# Swaps on a nanobody against a SnoaL-like domain protein

## The starting design and how it sat

The target was a SnoaL-like domain-containing protein from Sphingobacterium, and the binder was a nanobody. Every structure and every verdict on binding below was computed, not measured in a laboratory. Swaps were tried on the best design so far, called the reference. Residues are numbered sequentially along each chain shown.

Target sequence: MKPTVPTYCGNSPKMQLIADFNLAFAAGDIQKVLSYVHDDIQWEMLGDQIITGHEAIAAFIKEHANLQVVSWEVEDILSHGRLGSARGTVQLDKQTIYFADFYTFTSTAANAKIKKIKTLAISKTLQKGILPGF

Starting nanobody: QVQLQESGGGLVQAGGSLRLSCKASGITDSVNRRTWYRQAPGKERELVALIHRNGDTETVDSVKGRFTISRDNVQNTVYLEMNNLKPEDTAVYYCNAKEFMVPRQYWGQGTQVTVSS

Structure prediction before any mutation:
Amino acid sequence: MKPTVPTYCGNSPKMQLIADFNLAFAAGDIQKVLSYVHDDIQWEMLGDQIITGHEAIAAFIKEHANLQVVSWEVEDILSHGRLGSARGTVQLDKQTIYFADFYTFTSTAANAKIKKIKTLAISKTLQKGILPGF
Amino acid sequence: QVQLQESGGGLVQAGGSLRLSCKASGITDSVNRRTWYRQAPGKERELVALIHRNGDTETVDSVKGRFTISRDNVQNTVYLEMNNLKPEDTAVYYCNAKEFMVPRQYWGQGTQVTVSS
């Protein structure tokens, strides 16, 4: 699986950081992922769970290492001040996950770390009777 | 549709053993966690043990050393081995399956475990 990000992210240090974070995450590169996030990182998956700190992030990546990801596309990366966003699509064999991430950085500085992430996600599963040509 | 069915509950004497099973059908690609919960009369549902997609397990302190969660991927079945049972383990035991990243989970109907003194 080869993850993708938009080519324009070099226009902003925070957009490039978000792109690099997502590429590292999709690759399962724990050390690189942790290099972008604050020690007190809080990742809220809305309606699901909150994971806090480096150890929890590492465990989360390890837990999902066996998912068979067909593609991981990150799109519409934006930033403004201490805030950022990305959305995208994770394609599995029989499911598609659509996500939107919202980032809060520790400061407006170019090298600021991610302090908070809030994620909204939904999925679509192939179901009996939902095929082209009904 | 993911469907979960518990079995293996029943009446057992204190100090005895039971093995609960949770057979799943319709398991989706994104199911990443299978969990046993229990709910005693007049109490809130509580987590007992879980198994991650990668095979790692977690068990709450009150049953650690007595209960073991395991999985058979061929049968799509998760087990809870319960040893040295105590009257305080009396509860309805529920299995649960949770999807990666999205707020979607599935519950079985529950199976009664009763431990007599």
């Amino acid at each position: 699986m080869k993850p993708t990000v938009p080519t324009y992210c070099g226009n902003s240090p925070k957009m490039q950081l978000i792109a690099d974070f997502n590429l590292a995450f999709a690759a399962g590169d724990i050390q690189k992922v942790l290099s972008y996030v604050h020690d007190d990182i809080q990742w809220e998956m809305l309606g699901d769970q909150i994971i806090t700190g480096h150890e929890a992030i590492a465990a989360f990546i390890k837990e999902h290492a066996n998912l068979q990801v067909v593609s991981w596309e990150v799109e519409d990366i934006l930033s403004h001040g201490r805030l950022g966003s990305a959305r995208g699509t994770v394609q599995l064999d029989k499911q598609t996950i659509y996500f939107a991430d919202f980032y809060t950085f520790t400061s407006t500085a170019a090298n600021a770390k991610i302090k908070k992430i809030k994620t909204l996600a939904i999925s679509k599963t192939l179901q009996k009777g939902i095929l082209p040509g009904f | 549709q993911v469907q979960l069915q518990e079995s293996g509950g029943g009446l057992v004497q204190a100090g005895g053993s039971l093995r609960l099973s949770c057979k799943a059908s319709g398991i989706t690609d994104s199911v990443n966690r299978r969990t046993w919960y229990r709910q005693a009369p007049g109490k809130e549902r509580e987590l007992v043990a879980l198994i991650h997609r990668n095979g790692d397990t977690e068990t709450v302190d009150s049953v650690k050393g007595r209960f073991t969660i395991s999985r058979d991927n061929v049968q799509n079945t998760v087990y809870l081995e319960m040893n040295n049972l105590k009257p305080e383990d009396t509860a309805v035991y529920y299995c649960n399956a949770k999807e990666f990243m999205v707020p979607r989970q599935y519950w079985g109907q529950g199976t009664q475990v009763t431990v007599s003194s």

In the starting model, all three binding loops (CDRs) touched the target. In CDR1, Thr28, Asp29 and Ser30 hydrogen-bonded around the target's Gln95, with Asp29 also bonded to the backbone of Asp93 and Lys94, despite sharing a negative charge with Asp93. Asn32 reached Glu63 and His64 on a target helix. In CDR2, His52 hydrogen-bonded to Glu63 while Arg53 lay against Asn66 and Leu67.

CDR3 supplied the greasy center. Its Phe100 sat among the target's Phe60, His64, Leu67 and Ile97, with Met101 and Val102 alongside. Around them, Lys98 formed a salt bridge with Asp48, Glu99 hydrogen-bonded to Gln95, and Arg104 hydrogen-bonded to Ser123.

## Valine in place of Asn32

The first design put valine in place of Asn32, in CDR1. This swap was favored by the calculation, and it became the new reference. Asn32 had hydrogen-bonded to the target's Glu63 and His64; Val32 gave up both bonds and rested against Glu63 and Leu67 instead. Hydrogen bonds to Gln95 from the backbone of Ser30 and from Glu99 also dropped out. The likely gain was a greasy side chain beside greasy Leu67.

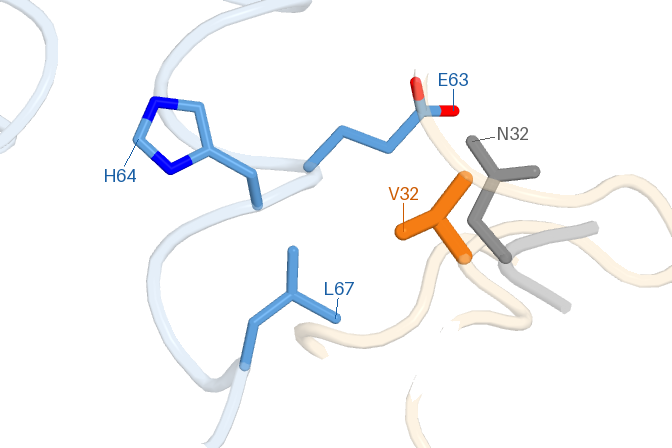
Close-up of valine in place of Asn32, with the target's Glu63, His64 and Leu67; the old side chain is gray, the new one orange and the target's residues blue. Dashes in these pictures mark polar contacts in a single prediction; the text counts only contacts that most of the models share.

## Histidine in place of Asn54 and threonine in place of Val102

This design carried two swaps: histidine in place of Asn54 in CDR2, and threonine in place of Val102 in CDR3. The pair was favored by the calculation, and both were carried forward. Asn54 had made only marginal contact with the target, whereas His54 lay against Lys62. Thr102 kept Val102's contacts with Ala121 and Ile122 but lost the one with Ser123. Elsewhere, Asp56 gained a salt bridge with Lys62, and Thr28 and Glu99 gained hydrogen bonds to Gln95. Those added polar contacts may have helped, but the two swaps were never separated, so neither earns the credit alone.

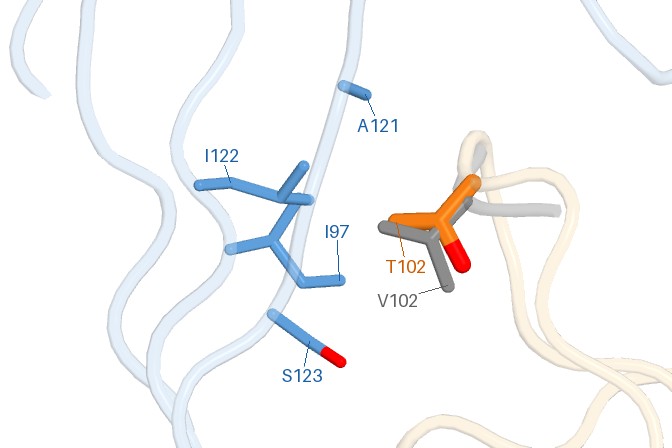
Close-up of threonine in place of Val102, with the target's Ile97, Ala121, Ile122 and Ser123.

## Tyrosine in place of His52

Here tyrosine stood in place of His52, in CDR2. The swap was neither favored nor disfavored by the calculation, and the reference stayed as it was. His52 had hydrogen-bonded to the target's Glu63; Tyr52 lost that bond but lay against the same residue. One kind of contact seems to have roughly paid for the other.

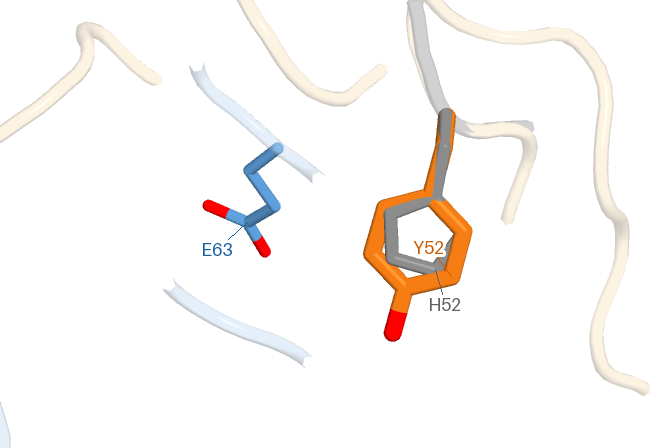
Close-up of tyrosine in place of His52, with the target's Glu63.

## Histidine in place of Val32 and tyrosine in place of Arg33

Two neighbors in CDR1 changed together: histidine in place of Val32 and tyrosine in place of Arg33. The pair was strongly disfavored by the calculation, and neither was kept. In the reference, Val32 touched Glu63 and Leu67, and Arg33 held a salt bridge with Glu63. With both replaced, the model could no longer place the nanobody reliably, so there were no new contacts to interpret. Losing the positive charge opposite Glu63 probably hurt, though the design cannot say how much each swap contributed.

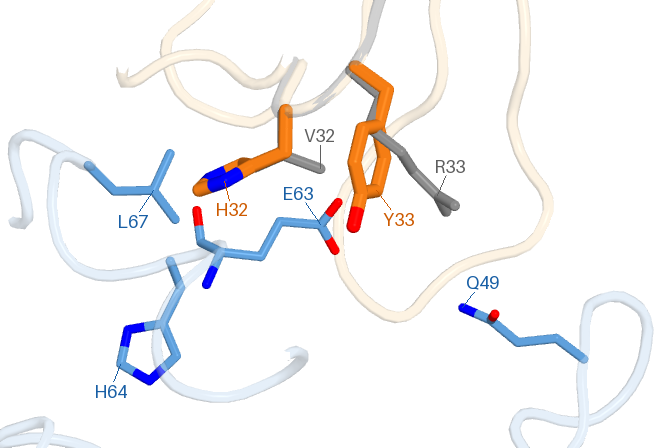
Close-up of histidine in place of Val32 and tyrosine in place of Arg33, laid onto the earlier design's pose, with the target's Gln49, Glu63, His64 and Leu67.

## Glycine in place of Lys98

Glycine took the place of Lys98, near the start of CDR3. This was disfavored by the calculation, and the reference was unchanged. Lys98 had formed a salt bridge with the target's Asp48, and Gly98, with no side chain, held no lasting contact. Arg33 formed a salt bridge with Asp48 in its stead, while Arg53 lost its hydrogen bond to the backbone of Asn66. The simplest reading is that the lost positive charge at position 98 was not fully made up for.

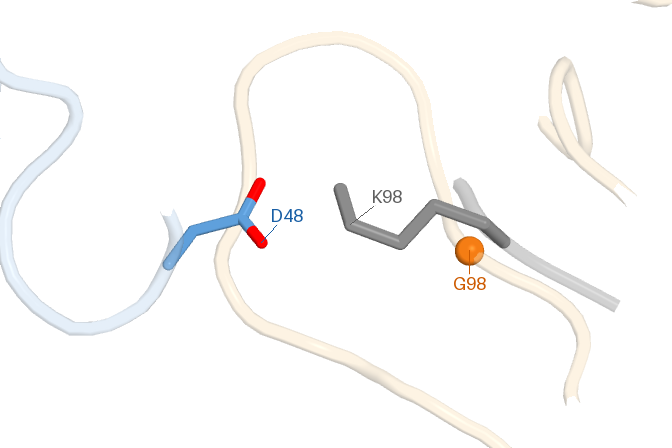
Close-up of glycine in place of Lys98, with the target's Asp48.

## Leucine in place of Arg104

At the far end of the CDR3 contacts, leucine was put in place of Arg104. The calculation disfavored the swap, and Arg104 remained in the reference. Arg104 had hydrogen-bonded to the target's Ser123; Leu104 only grazed Ser123 and Gln95. Thr28 lost its contacts with Gln95, although Val32, His54 and Phe100 each picked up a new one elsewhere. A plausible reason is that a greasy side chain found little to suit it beside these polar residues.

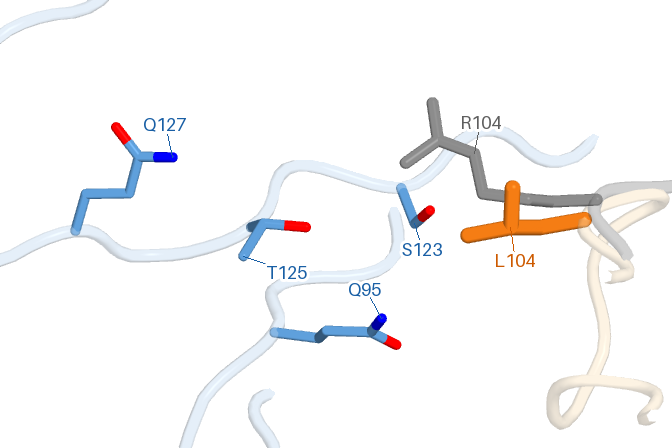
Close-up of leucine in place of Arg104, with the target's Gln95, Ser123, Thr125 and Gln127.

## Serine in place of Glu99

Serine replaced Glu99, in CDR3. The swap was strongly disfavored by the calculation, so Glu99 stayed. Glu99 had hydrogen-bonded to both Gln95 and Ser123 of the target. With Ser99 the predicted binding pose was no longer dependable, and its contacts could not be read. Serine is shorter and uncharged, so it may have been unable to replace those two bonds.

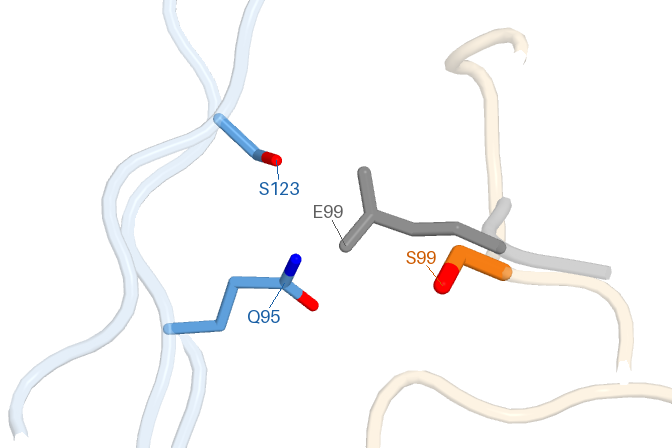
Close-up of serine in place of Glu99, with the target's Gln95 and Ser123.

## Leucine in place of Thr28

In CDR1, leucine was placed where Thr28 had been. This swap was strongly favored by the calculation and became the new reference. The direct contacts did not obviously predict it: Thr28 had hydrogen-bonded to the target's Gln95, and Leu28 made only slight contact there. The changes lay next door, where Ile27 settled against Lys94 and Gln95, and Asp29 against Lys94. Glu99 lost its hydrogen bond to Gln95. Greasy Leu28 may have helped this stretch of CDR1 settle, but the contacts do not fully explain so large a gain.

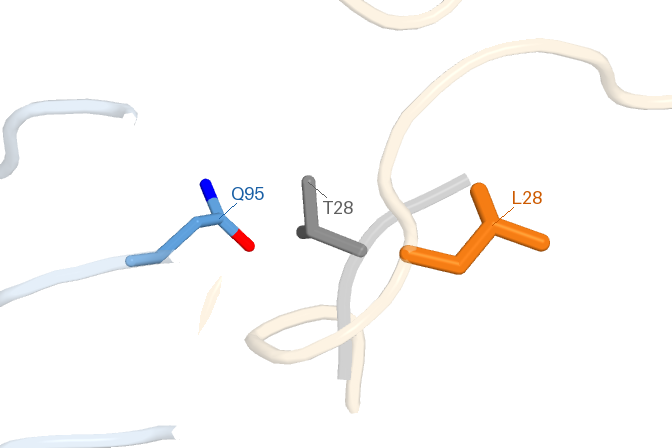
Close-up of leucine in place of Thr28, with the target's Gln95.

## Tryptophan in place of His54

The next design had tryptophan in place of His54, in CDR2. It was disfavored by the calculation, and His54 was retained. His54 touched the target's Lys62; Trp54 touched Lys62, Glu63 and Asn66, a wider contact that brought no predicted benefit. Asp29 lost its hydrogen bond to the backbone of Asp93, and Phe100 exchanged Phe25 for Glu63. Perhaps the large, greasy ring was poorly matched to these charged and polar neighbors.

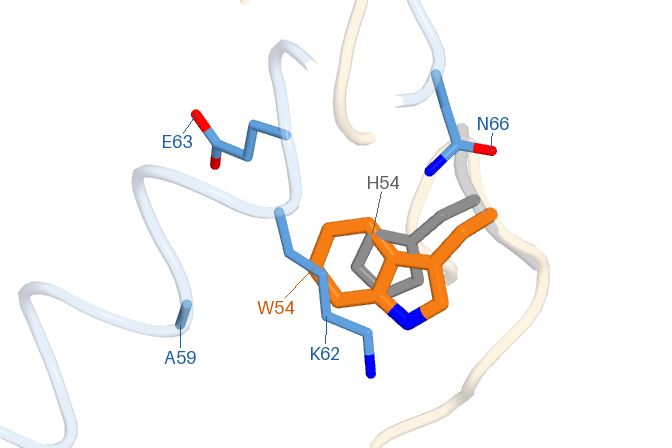
Close-up of tryptophan in place of His54, with the target's Ala59, Lys62, Glu63 and Asn66.

## Threonine in place of Ser30

Threonine replaced Ser30, in CDR1. The calculation saw no real difference, and the reference kept Ser30. Both hydrogen bonds to the target's Gln95, one from the backbone and one from the side chain, survived. Thr30 also touched Gln95 and Ile97. The two side chains share a hydroxyl group, which probably explains why they were nearly interchangeable.

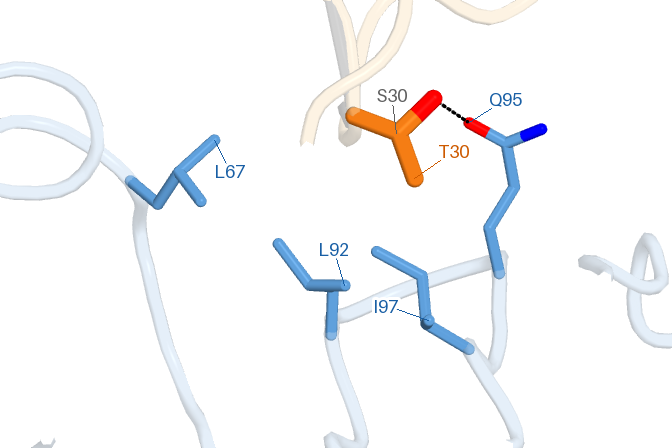
Close-up of threonine in place of Ser30, with the target's Leu67, Leu92, Gln95 and Ile97.

## Threonine in place of Arg104

Position 104 was revisited, this time with threonine in place of Arg104. The swap was neither favored nor disfavored by the calculation, and Arg104 stayed. Its hydrogen bond to the target's Ser123 vanished, and Thr104 held no steady contact of its own; Arg33 newly touched Glu63. The bond to Ser123 therefore seems dispensable, and small, polar threonine was tolerated where greasy leucine had not been, albeit in an earlier reference.

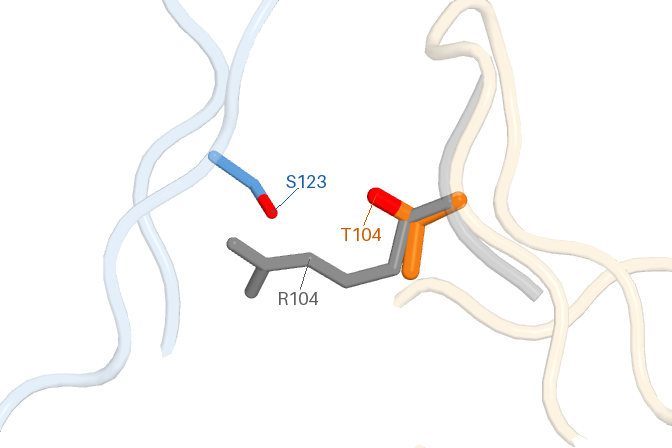
Close-up of threonine in place of Arg104, with the target's Ser123.

## Tyrosine in place of Met101

Tyrosine went in place of Met101, in the middle of CDR3. Its predicted effect was negligible, and the reference did not change. Met101 had touched the target's Phe99 and Ala121. Tyr101 gave up Ala121 but reached Phe25, Trp43, Met45, Phe60 and Thr119 as well as Phe99, and hydrogen-bonded to the target's Asp101. The contacts alone do not explain why so much added contact earned nothing.

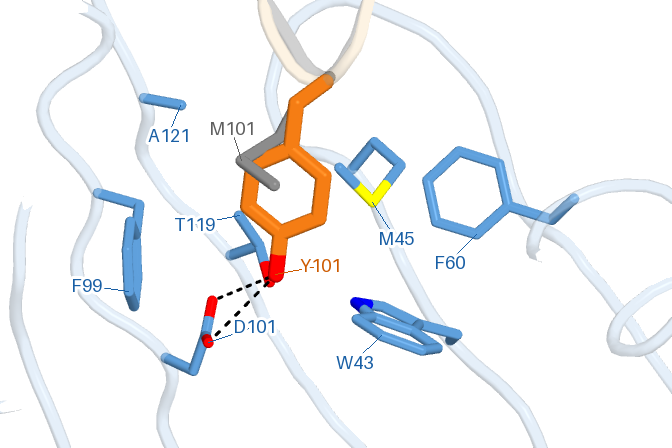
Close-up of tyrosine in place of Met101, with the target's Trp43, Met45, Phe60, Phe99, Asp101, Thr119 and Ala121.

## Aspartate in place of His52

Aspartate was tried in place of His52, in CDR2. This swap was disfavored by the calculation, and His52 remained. In this reference His52 only brushed the target's Glu63, and Asp52 had no steady contact at all. His54 gained a hydrogen bond to the backbone of Lys62, while Asp29 lost its own to the backbone of Asp93. A negative charge near negatively charged Glu63 was probably unwelcome.

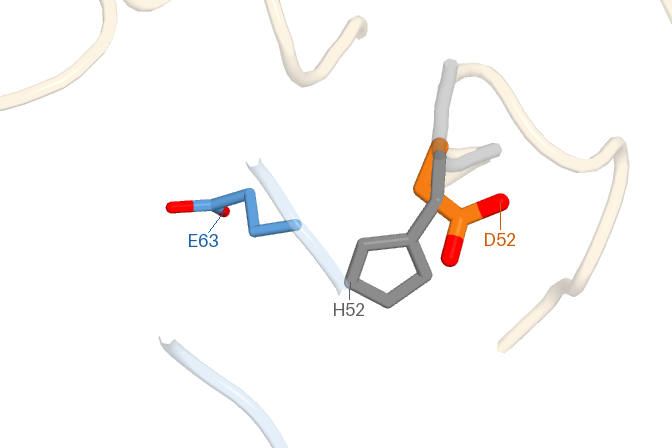
Close-up of aspartate in place of His52, with the target's Glu63.

## Tyrosine in place of Ile27 and tryptophan in place of Thr102

This design combined tyrosine in place of Ile27, in CDR1, with tryptophan in place of Thr102, in CDR3. Together they were strongly disfavored by the calculation, and neither was carried forward. Tyr27 kept Ile27's contacts with the target's Lys94, Gln95 and Thr125. Trp102 left Ala121 and Ile122 for Asp48, and Phe100 lost Phe25 and Trp72. Tryptophan's bulk may have disturbed the greasy center, but the pair was not separated, so the blame cannot be assigned.

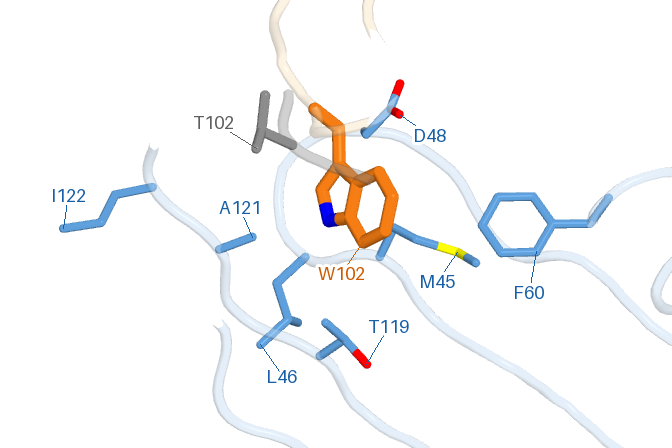
Close-up of tryptophan in place of Thr102, with the target's Met45, Leu46, Asp48, Phe60, Thr119, Ala121 and Ile122.

## Valine in place of Ile27

Valine alone replaced Ile27. The calculation rated it level with the reference, which kept Ile27. Val27 touched the same target residues, Lys94, Gln95 and Thr125, and Arg33 gained contact with Glu63. The two side chains are both greasy and differ little in size, which fits the even result.

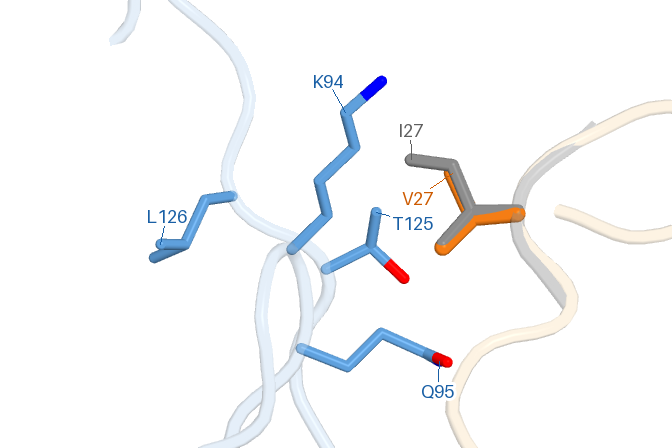
Close-up of valine in place of Ile27, with the target's Lys94, Gln95, Thr125 and Leu126.

## Tyrosine in place of Asp29

Tyrosine took the place of Asp29, in CDR1. The swap was disfavored by the calculation, and Asp29 was kept. Asp29's side chain had hydrogen-bonded to the backbone of the target's Asp93 and Lys94. Tyr29 lost those bonds, though it hydrogen-bonded to Asp93 itself and preserved the backbone bond to Gln95. Removing a negative charge near Asp93 might have been expected to help; losing one near positive Lys94 probably cost more.

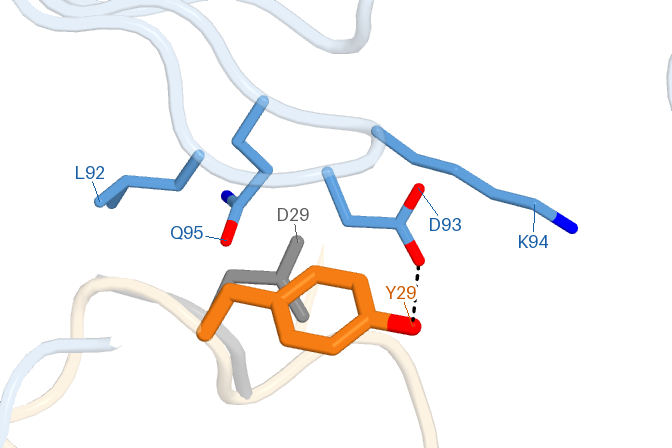
Close-up of tyrosine in place of Asp29, with the target's Leu92, Asp93, Lys94 and Gln95.

## The best design

The overall best was the last reference, carrying Leu28, Val32, His54 and Thr102. It was strongly favored by the calculation over the starting design.

Best nanobody: QVQLQESGGGLVQAGGSLRLSCKASGILDSVVRRTWYRQAPGKERELVALIHRHGDTETVDSVKGRFTISRDNVQNTVYLEMNNLKPEDTAVYYCNAKEFMTPRQYWGQGTQVTVSS

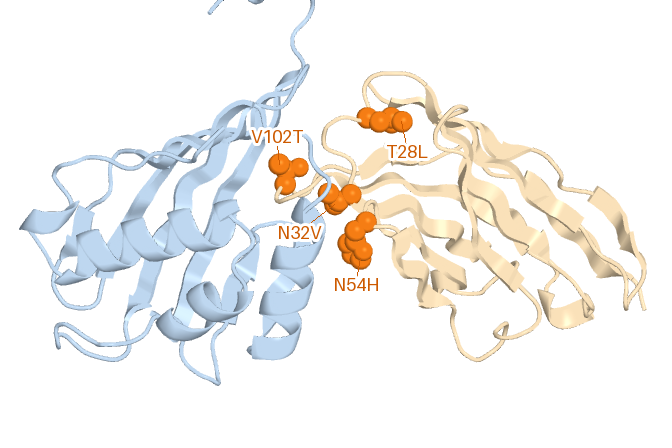
The whole final complex, with the target pale blue, the binder pale orange and the side chains that differ from the start shown as orange spheres.

## What this target wants from a binder

The predictions favored a greasy center ringed by well-placed charges. In the best model, Phe100 filled that center, touching the target's Phe25, Phe60, His64, Leu67, Trp72 and Ile97; it was never swapped, so its importance is inferred from contacts alone. Beside it, position 101 accepted methionine or tyrosine. Small Thr102 suited the Ala121 and Ile122 strand, though it arrived together with His54, and tryptophan there failed only alongside Tyr27.

The charged positions were less forgiving. The predictions favored a positive Lys98 facing Asp48, and Glu99 near Gln95 and Ser123. They also favored Asp29 at the Asp93 and Lys94 backbone. Arg33 was paired with Glu63, but its swap was tested only together with one at position 32.

In CDR1, greasy side chains did well at 28 and 32, with leucine and valine favored over the original polar residues. Isoleucine or valine served at 27, and serine or threonine at 30, next to Gln95. In CDR2, position 52 took histidine or tyrosine, and histidine was preferred to tryptophan at 54, near Lys62.

What the predictions advise against is a negative charge at 52 near Glu63, a bulky ring at 54, leucine at 104, and the loss of the charged side chains at 29, 98 or 99. More contact was no guarantee of a better prediction, as Trp54 and Tyr101 both showed.